A surface crowded with lysine and arginine poses a chemical problem: a binder must accommodate those charges while also covering the aromatic and aliphatic side chains between them. The target here, the ribonuclease P protein component from an Opitutae bacterium, presented such a surface to a 66-residue minibinder. All structures and binding outcomes were computed, not measured.

Target sequence: MRLRKSWEFKSVKKKGVKHMGSNFWLQIAFDNEDKQIPKLGIITSRRFGNAVNRNKSKRLIREIFRKNIKSFPMGSKSVFIPKPKMLLKSFKSIEREILAAVSNTISK

Starting binder, the first lead: QALADAFYTPENYEKMYDYAIRILEAREAGGEGPPPEPPIMRYVDPATGEVVEEVADDIDVDNESQ

Modelled complex:
């Protein structure tokens, strides 16, 4: 479920569609031959805030991802960079923004 | 808070992502290559209106078991 290798992050960076949202940045890539379950990566900076808040942001993203796994295409790889103001918003607000970004990225 | 928001520019996003990749590459190489060079992050200080350049702080890449 997690991106592990540098080449995976690099592939998403090169091929993924960018979503520069107000609460987070997201890049999503698809491999139409990949039948693996969706994978998640999170990049945080110390400038985000203290360790407690960084971990809260990661848990929020992971929980939304797990809850909504069916909304992510099989073989997709998603990398999030959360912004500190994300923690000022409700779970439902962030969930809605994530799902909208995913839907717009995979629009057919 | 305002300063943290100012840090998150599209340019700094690219630098953070690229640096994260280089961190992972160094981990995979067992520290055998040159250490990754931290990027210079550029943003406008909202209190002064001046451009700030600082070497990146630690970037955390969530690729390990929790």
């Amino acid at each position: 479920m997690r991106l592990r290798k540098s080449w995976e992050f690099k592939s998403v960076k090169k091929k993924g569609v960018k979503h520069m949202g107000s609460n987070f940045w997201l890049q999503i890539a698809f491999d139409n031959e990949d039948k693996q379950i969706p994978k998640l990566g999170i990049i945080t900076s110390r400038r985000f805030g203290n360790a407690v808040n960084r971990n809260k942001s990661k848990r929020l993203i992971r929980e939304i991802f797990r809850k909504n796994i069916k909304s992510f295409p099989m073989g997709s790889k998603s990398v999030f960079i959360p912004k500190p103001k994300m923690l000022l918003k409700s779970f439902k607000s962030i969930e809605r923004e994530i799902l909208a970004a995913v839907s717009n990225t995979i629009s057919k | 808070q305002a300063l943290a928001d100012a840090f998150y520019t599209p340019e700094n996003y690219e630098k953070m992502y690229d640096y994260a990749i280089r961190i992972l590459e160094a981990r995979e190489a067992g520290g055998e290559g040159p250490p990754p060079e931290p990027p210079i992050m550029r943003y406008v200080d909202p209190a002064t209106g001046e451009v700030v350049e600082e070497v990146a702080d630690d970037i955390d890449v969530d690729n390990e078991s929790q």

The first variant changed the binder's Tyr17 to Phe, Ile59 to Ala and Asp62 to Glu. Tyr17, in the second helix, had hydrogen-bonded to the target's Phe9 backbone, Ile59 had touched target Ser45, and Asp62 had paired with target Arg2 and Arg62. With these mutations introduced, predicted affinity held steady. Phe17 added target Val12 and Gln27 to its neighbors, while Ala59 and Glu62 made little contact, so gains and losses may have cancelled.

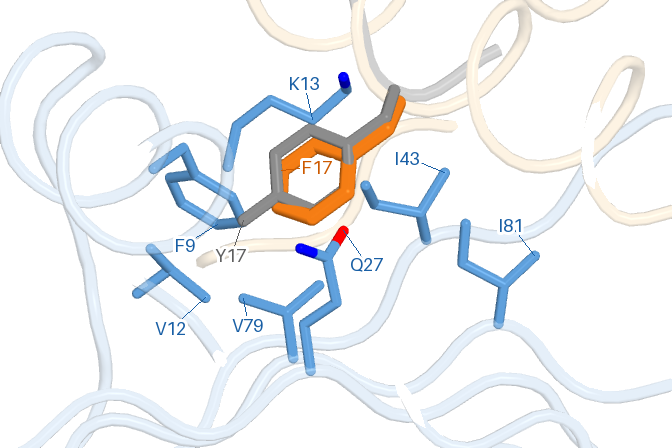
Tyr17 to Phe near target Phe9, Val12 and Ile43, with the old side chain gray, the new one orange and target residues blue. Dashes in these pictures mark polar contacts in a single prediction; the text follows the consensus of the predictions, so the two can differ.

Next came Asp5 to Glu and Ile21 to Asn. Asp5 had grazed the target's Lys85, and Ile21 had rested against its Phe9 and Lys10. The computed binding verdict was steady. Glu5 reached Lys85 more fully, perhaps offsetting the polar Asn21's loss of Phe9.

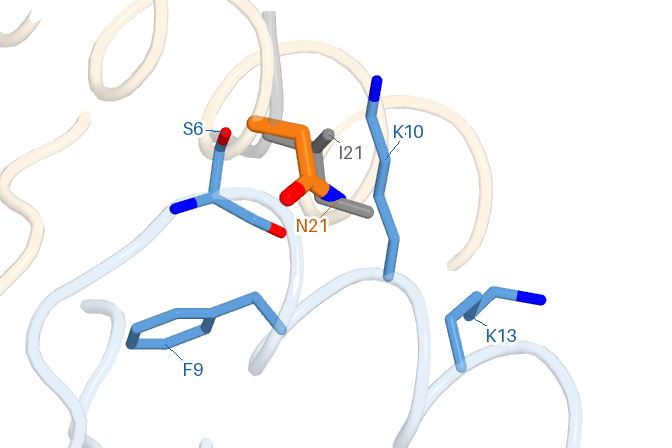
Ile21 to Asn beside target Phe9 and Lys10.

Tyr13 to Asp was combined with Ile59 to Thr. Tyr13 had covered the target's Met20, Trp25 and Ile81 and hydrogen-bonded to its Gln27, while Ile59 had met Ser45. Modelled binding appeared unaffected. Asp13 kept Trp25 and formed a salt bridge with target Lys83, possibly compensating for the lost ring. Thr59 only skimmed the target.

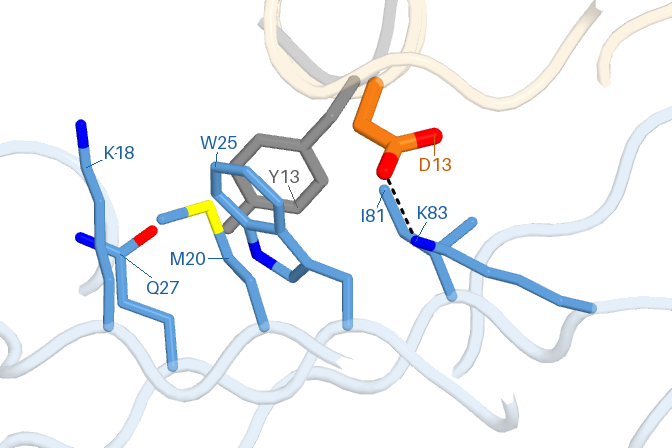
Tyr13 to Asp near target Met20, Trp25 and Lys83.

Asp58 to Ile and Asp62 to His altered the loops flanking the binder's third strand. Asp58 had held the target's Arg46 by backbone and charge, and Asp62 had bridged its Arg2 and Arg62. When these entered the current lead, predicted binding was left essentially unchanged. The salt bridges vanished, though His62 kept a backbone bond to target Ile42. These charge pairs evidently counted for little, perhaps because water competes for them.

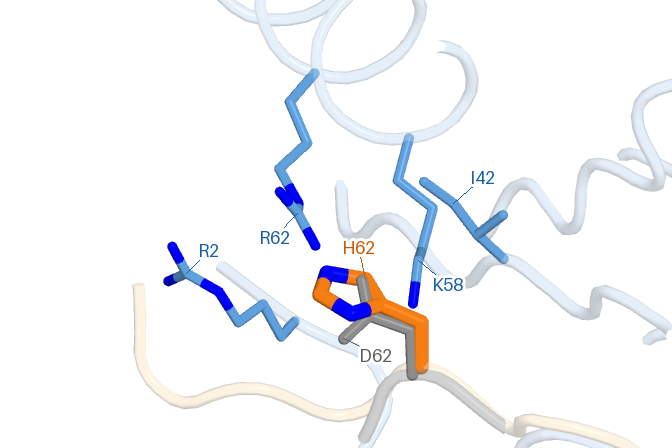
Asp62 to His near target Arg2, Ile42 and Arg62.

Another variant combined Tyr13 to Ala, Ile21 to Leu and Asn63 to Gly. The old residues had met, respectively, the target's Trp25 patch, its Phe9 and Lys10, and its Arg4 and Phe9. The short version of the prediction was likely no change. Ala13 retained only Trp25 and Gly63 made little contact, but Leu21 added target Lys13 and the binder's Tyr8 reached target Ile81, which may have compensated.

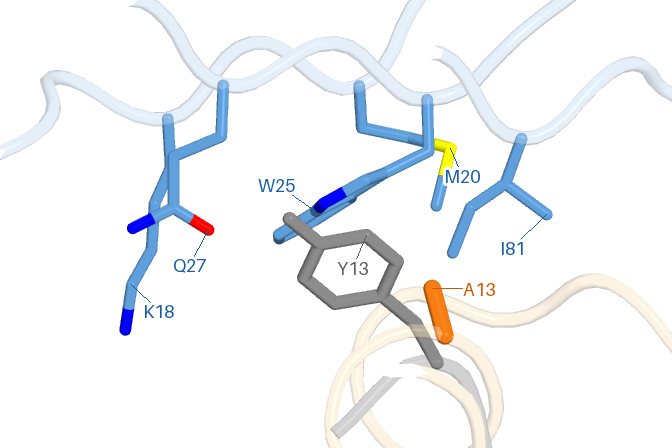
Tyr13 to Ala beside target Met20, Trp25 and Ile81.

Glu14 to His, Asp18 to Gln and Ile59 to Val followed. Both acids had paired with the target's Lys13, Glu14 also with Lys18, and Ile59 had touched Ser45. For this variant, the modelled interface bound no differently. His14 hydrogen-bonded to Lys13 and Gln18 lay against it, suggesting that neutral polar partners could serve there. Val59 made only faint contact.

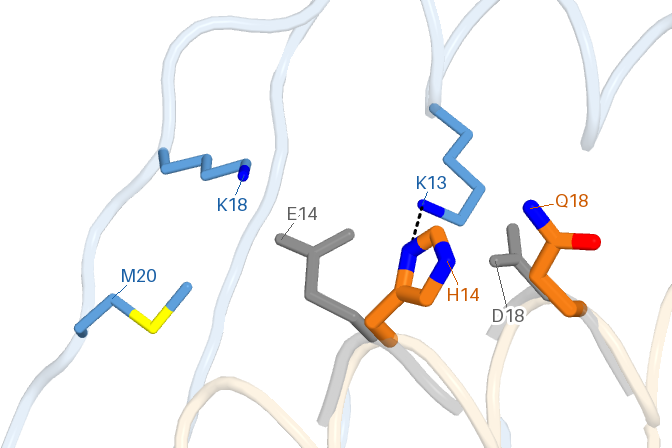
Glu14 to His and Asp18 to Gln near target Lys13 and Lys18.

In the binder's tail, Asn63 to Ile and Glu64 to Ile replaced residues that had hydrogen-bonded to the target's Arg4 and Arg2. Predicted affinity stayed level. Ile63 met target Lys5 and Phe9, while Ile64 formed a backbone bond with target Leu40 and leaned on Ile42. The tail seemingly traded one attachment for a comparable one.

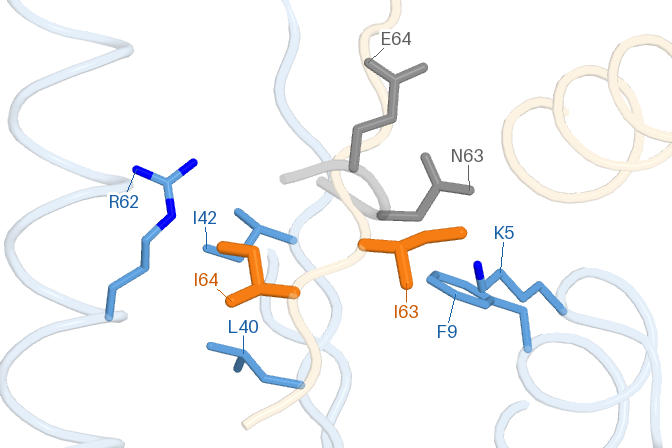
Asn63 to Ile and Glu64 to Ile near target Phe9, Leu40 and Ile42, with the old binder laid onto the new pose.

Asp18 to Glu, on its own, lengthened a side chain that had formed a salt bridge with the target's Lys13. The computed verdict on binding was unchanged. Glu18 scarcely reached the lysine, which suggested that this bridge was dispensable.

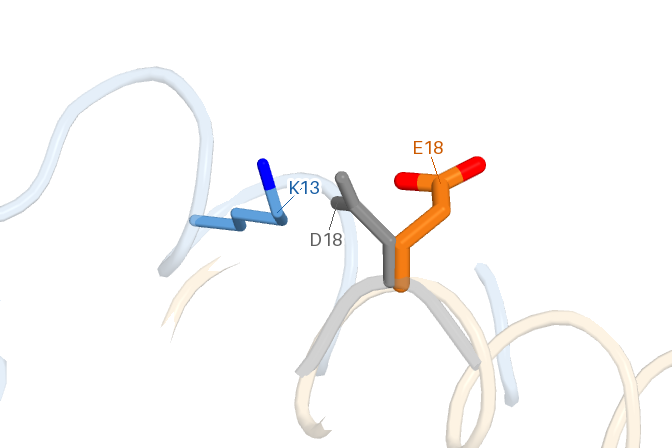
Asp18 to Glu beside target Lys13.

Tyr13 to Phe removed the hydroxyl from a residue that had bonded to the target's Gln27 and covered its Met20, Trp25 and Ile81. In the presence of this mutation, predicted binding appeared enhanced, and the variant became the current lead. Phe13 kept those three nonpolar partners and added target Lys83, while the binder's Pro10 settled against Met20 and Trp25. Since Asp and Ala had brought no gain in their variants, the benefit probably came from keeping the ring while shedding a polar group that is costly to bury.

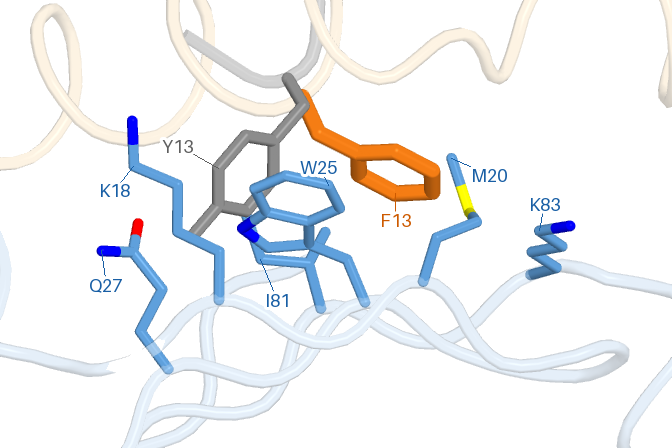
Tyr13 to Phe among target Met20, Trp25, Ile81 and Lys83.

Onto that lead went Pro10 to Gln, Tyr17 to Phe and Asp62 to Asn. Pro10 had touched the target's Met20 and Trp25, Tyr17 had bonded to the backbone of its Phe9 and Lys13, and Asp62 had paired with its Arg2 and Arg62. Predicted binding was improved, and all three were carried forward. Gln10 kept Trp25, Phe17 added target Val12, and Asn62 gave up the salt bridges but held the backbone bond to target Ile42. A fully nonpolar ring may have suited the pocket, but Phe17 had also appeared in a neutral variant, and no single mutation could be credited.

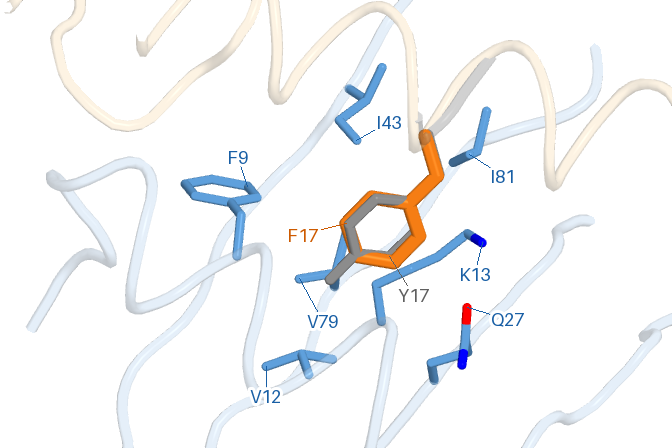
Tyr17 to Phe among target Phe9, Val12, Ile43 and Val79.

Glu25 to Gln, Glu28 to Asn and Glu54 to Leu came next. Glu25 and Glu54 had formed salt bridges with the target's Lys10 and Arg47, and Glu28 had hydrogen-bonded to the side chain and backbone of its Ser6. In short, the prediction was much worse binding. Gln25 and Asn28 hardly reached their partners, and Leu54 merely lay against Arg47, which paired with the binder's Asp57 instead. Losing polar anchors at both ends of a basic site was the likely cause, though their shares were unresolved.

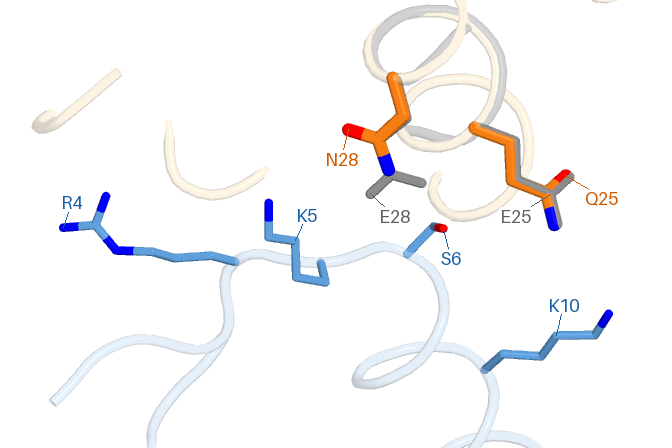
Glu25 to Gln and Glu28 to Asn near target Ser6 and Lys10.

Glu14 to Trp was paired with Asn63 to Ile. Glu14 had bridged the target's Lys13 and Lys18 and touched its Trp25, whereas Asn63 by now only brushed target Arg2. The modelled interface bound far worse. Trp14 lay against both lysines without balancing their charge, Ile63 met target Phe9, and the binder's Asp57 lost target Arg46 and Arg47. Because His14 and Ile63 had each been tolerated in earlier combinations, the bulk of tryptophan was a plausible culprit.

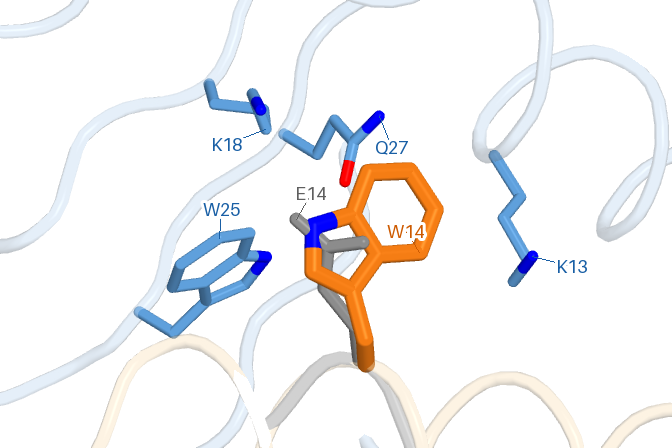
Glu14 to Trp beside target Lys13, Lys18 and Trp25.

Gln10 to Asn and Asn62 to Glu altered a contact with the target's Trp25 and a residue backbone-bonded to its Ile42. With both introduced, predicted affinity fell. Asn10 touched target Met20 as well as Trp25, and Glu62 gained a salt bridge to target Arg62, so the local contacts did not explain the decline. Elsewhere, the binder's Asp57 again lost target Arg46 and Arg47.

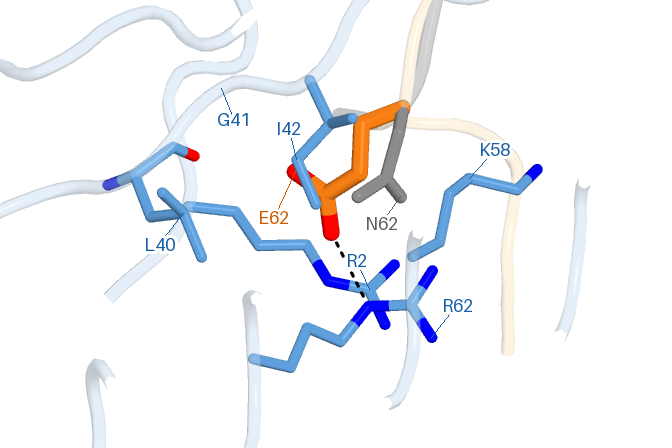
Asn62 to Glu near target Arg2, Ile42 and Arg62.

Leu3 to Trp and Val61 to Leu changed a first-helix residue with no lasting target contact and a strand residue that had touched target Phe9. The computed binding verdict was steady. Trp3 reached the target's Pro84, Lys85 and Leu88, but Leu61 lost Phe9, so the two may have offset each other.

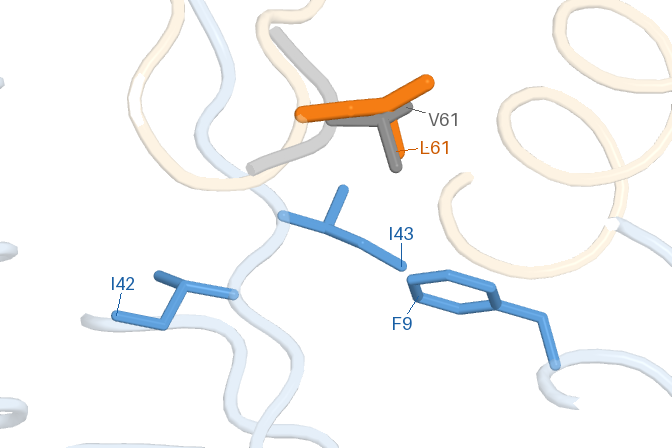
Val61 to Leu near target Phe9, Ile42 and Ile43.

Gln10 to Pro and Asn62 to Asp, both reversions, were joined by Phe13 to Ala. Gln10 had touched the target's Trp25, Asn62 had bonded to its Ile42, and Phe13 had covered the patch around its Met20 and Ile81. Predicted binding appeared diminished. Pro10 met Met20 and Asp62 regained its arginine partners, but Ala13 kept only Trp25. The missing ring may have mattered, although Ala13 had been tolerated earlier and the reversions could have contributed.

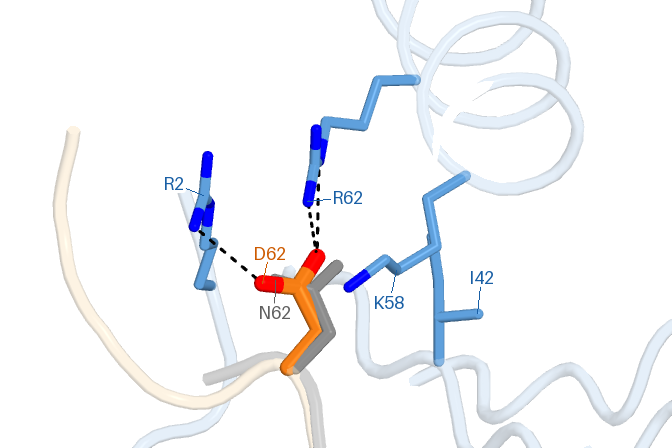
Asn62 to Asp near target Arg2, Lys58 and Arg62.

Asp18 to Ala removed an acid that had paired with the target's Lys13. When it was introduced into the current lead, predicted binding was left essentially unchanged. Ala18 made almost no contact. As with Gln and Glu here, losing the bridge seemed to cost little.

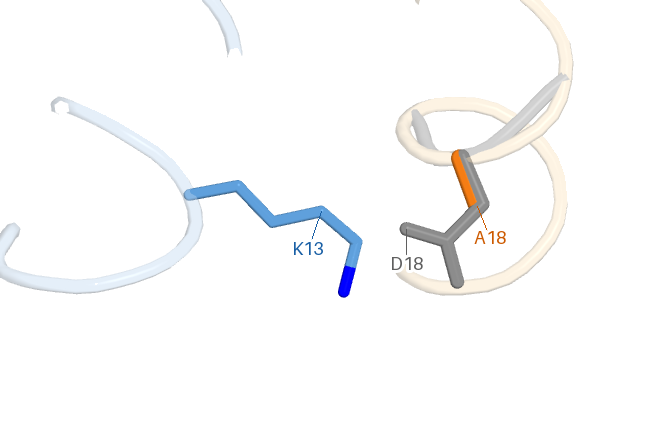
Asp18 to Ala beside target Lys13.

Ile59 to Val and Val61 to Ile exchanged two side chains in the binder's third strand, the first having touched the target's Thr44 and Ser45 and the second its Phe9. The prediction, in brief, was likely better binding, and this variant became the current lead. Val59 met target Ile43 and Ser45, and Ile61 kept Phe9. Both are beta-branched, which suits a strand, and the slightly larger Ile61 may have fitted Phe9 more snugly without losing it as Leu had. Val59 had earlier been part of a neutral variant, and neither mutation was tested alone.

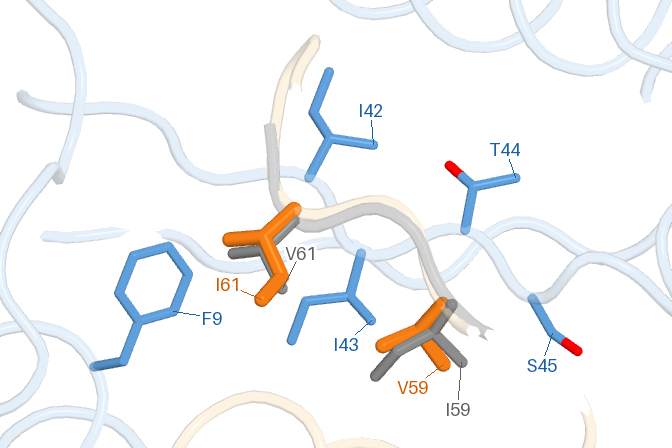
Ile59 to Val and Val61 to Ile near target Phe9, Ile43 and Ser45.

Asp57 to His and Ser65 to Glu changed a loop residue that had lain against the target's Arg46 and Arg47 and a tail residue with no stable contact. For this variant, the modelled interface bound far worse. His57 hydrogen-bonded to target Ser45 and still touched Arg47, while Glu65 only grazed Arg46. The binder's Glu54 lost its salt bridge to target Arg47, and its Glu14 lost the one to target Lys13. Removing an acid beside the arginines may have unsettled the pose, though Glu65 could not be excluded.

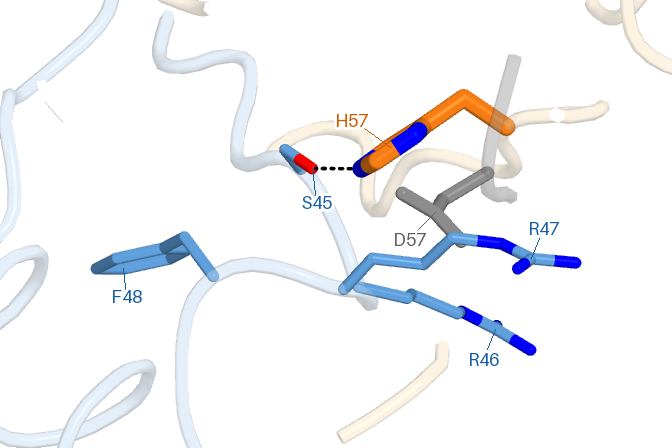
Asp57 to His near target Ser45, Arg46 and Arg47.

The best design overall carried Pro10 to Gln, Tyr13 to Phe, Tyr17 to Phe, Ile59 to Val, Val61 to Ile and Asp62 to Asn. It was predicted to bind far better than the start, with a confidently modelled interface.

Final binder: QALADAFYTQENFEKMFDYAIRILEAREAGGEGPPPEPPIMRYVDPATGEVVEEVADDVDINNESQ

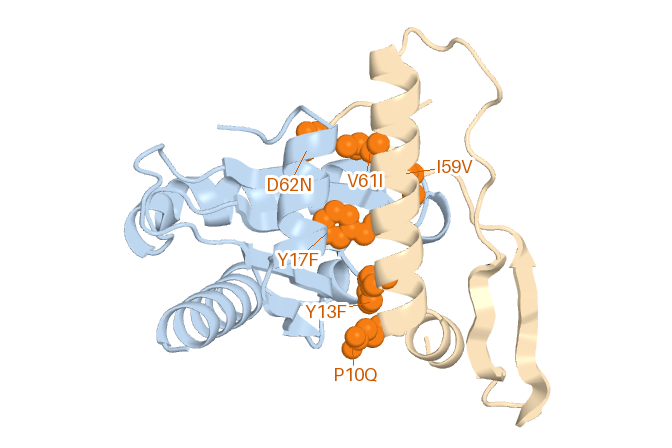
The final complex, with the target pale blue, the binder pale orange and side chains that differ from the start as orange spheres.

The predictions favored a nonpolar center with acidic edges. The clearest preference was Phe at binder position 13, over the target's Met20, Trp25 and Ile81. Support for Phe17 against target Phe9 and Ile43, for beta-branched residues at 59 and 61, and for Gln10 and Asn62 came only from combinations. In the best model, binder residues 58, 60 and 62 also made backbone bonds to target Arg46, Thr44 and Ile42.

At the edges, the predictions favored keeping Glu25 and Glu28 facing target Lys10 and Ser6, and Glu54 and Asp57 beside target Arg47, whereas position 18 was permissive. The changes to avoid, each seen only alongside others, were stripping those edge acids, placing a bulky aromatic at 14, and returning an acid to 62 in the improved design. An added salt bridge was not in itself a sign of better predicted binding.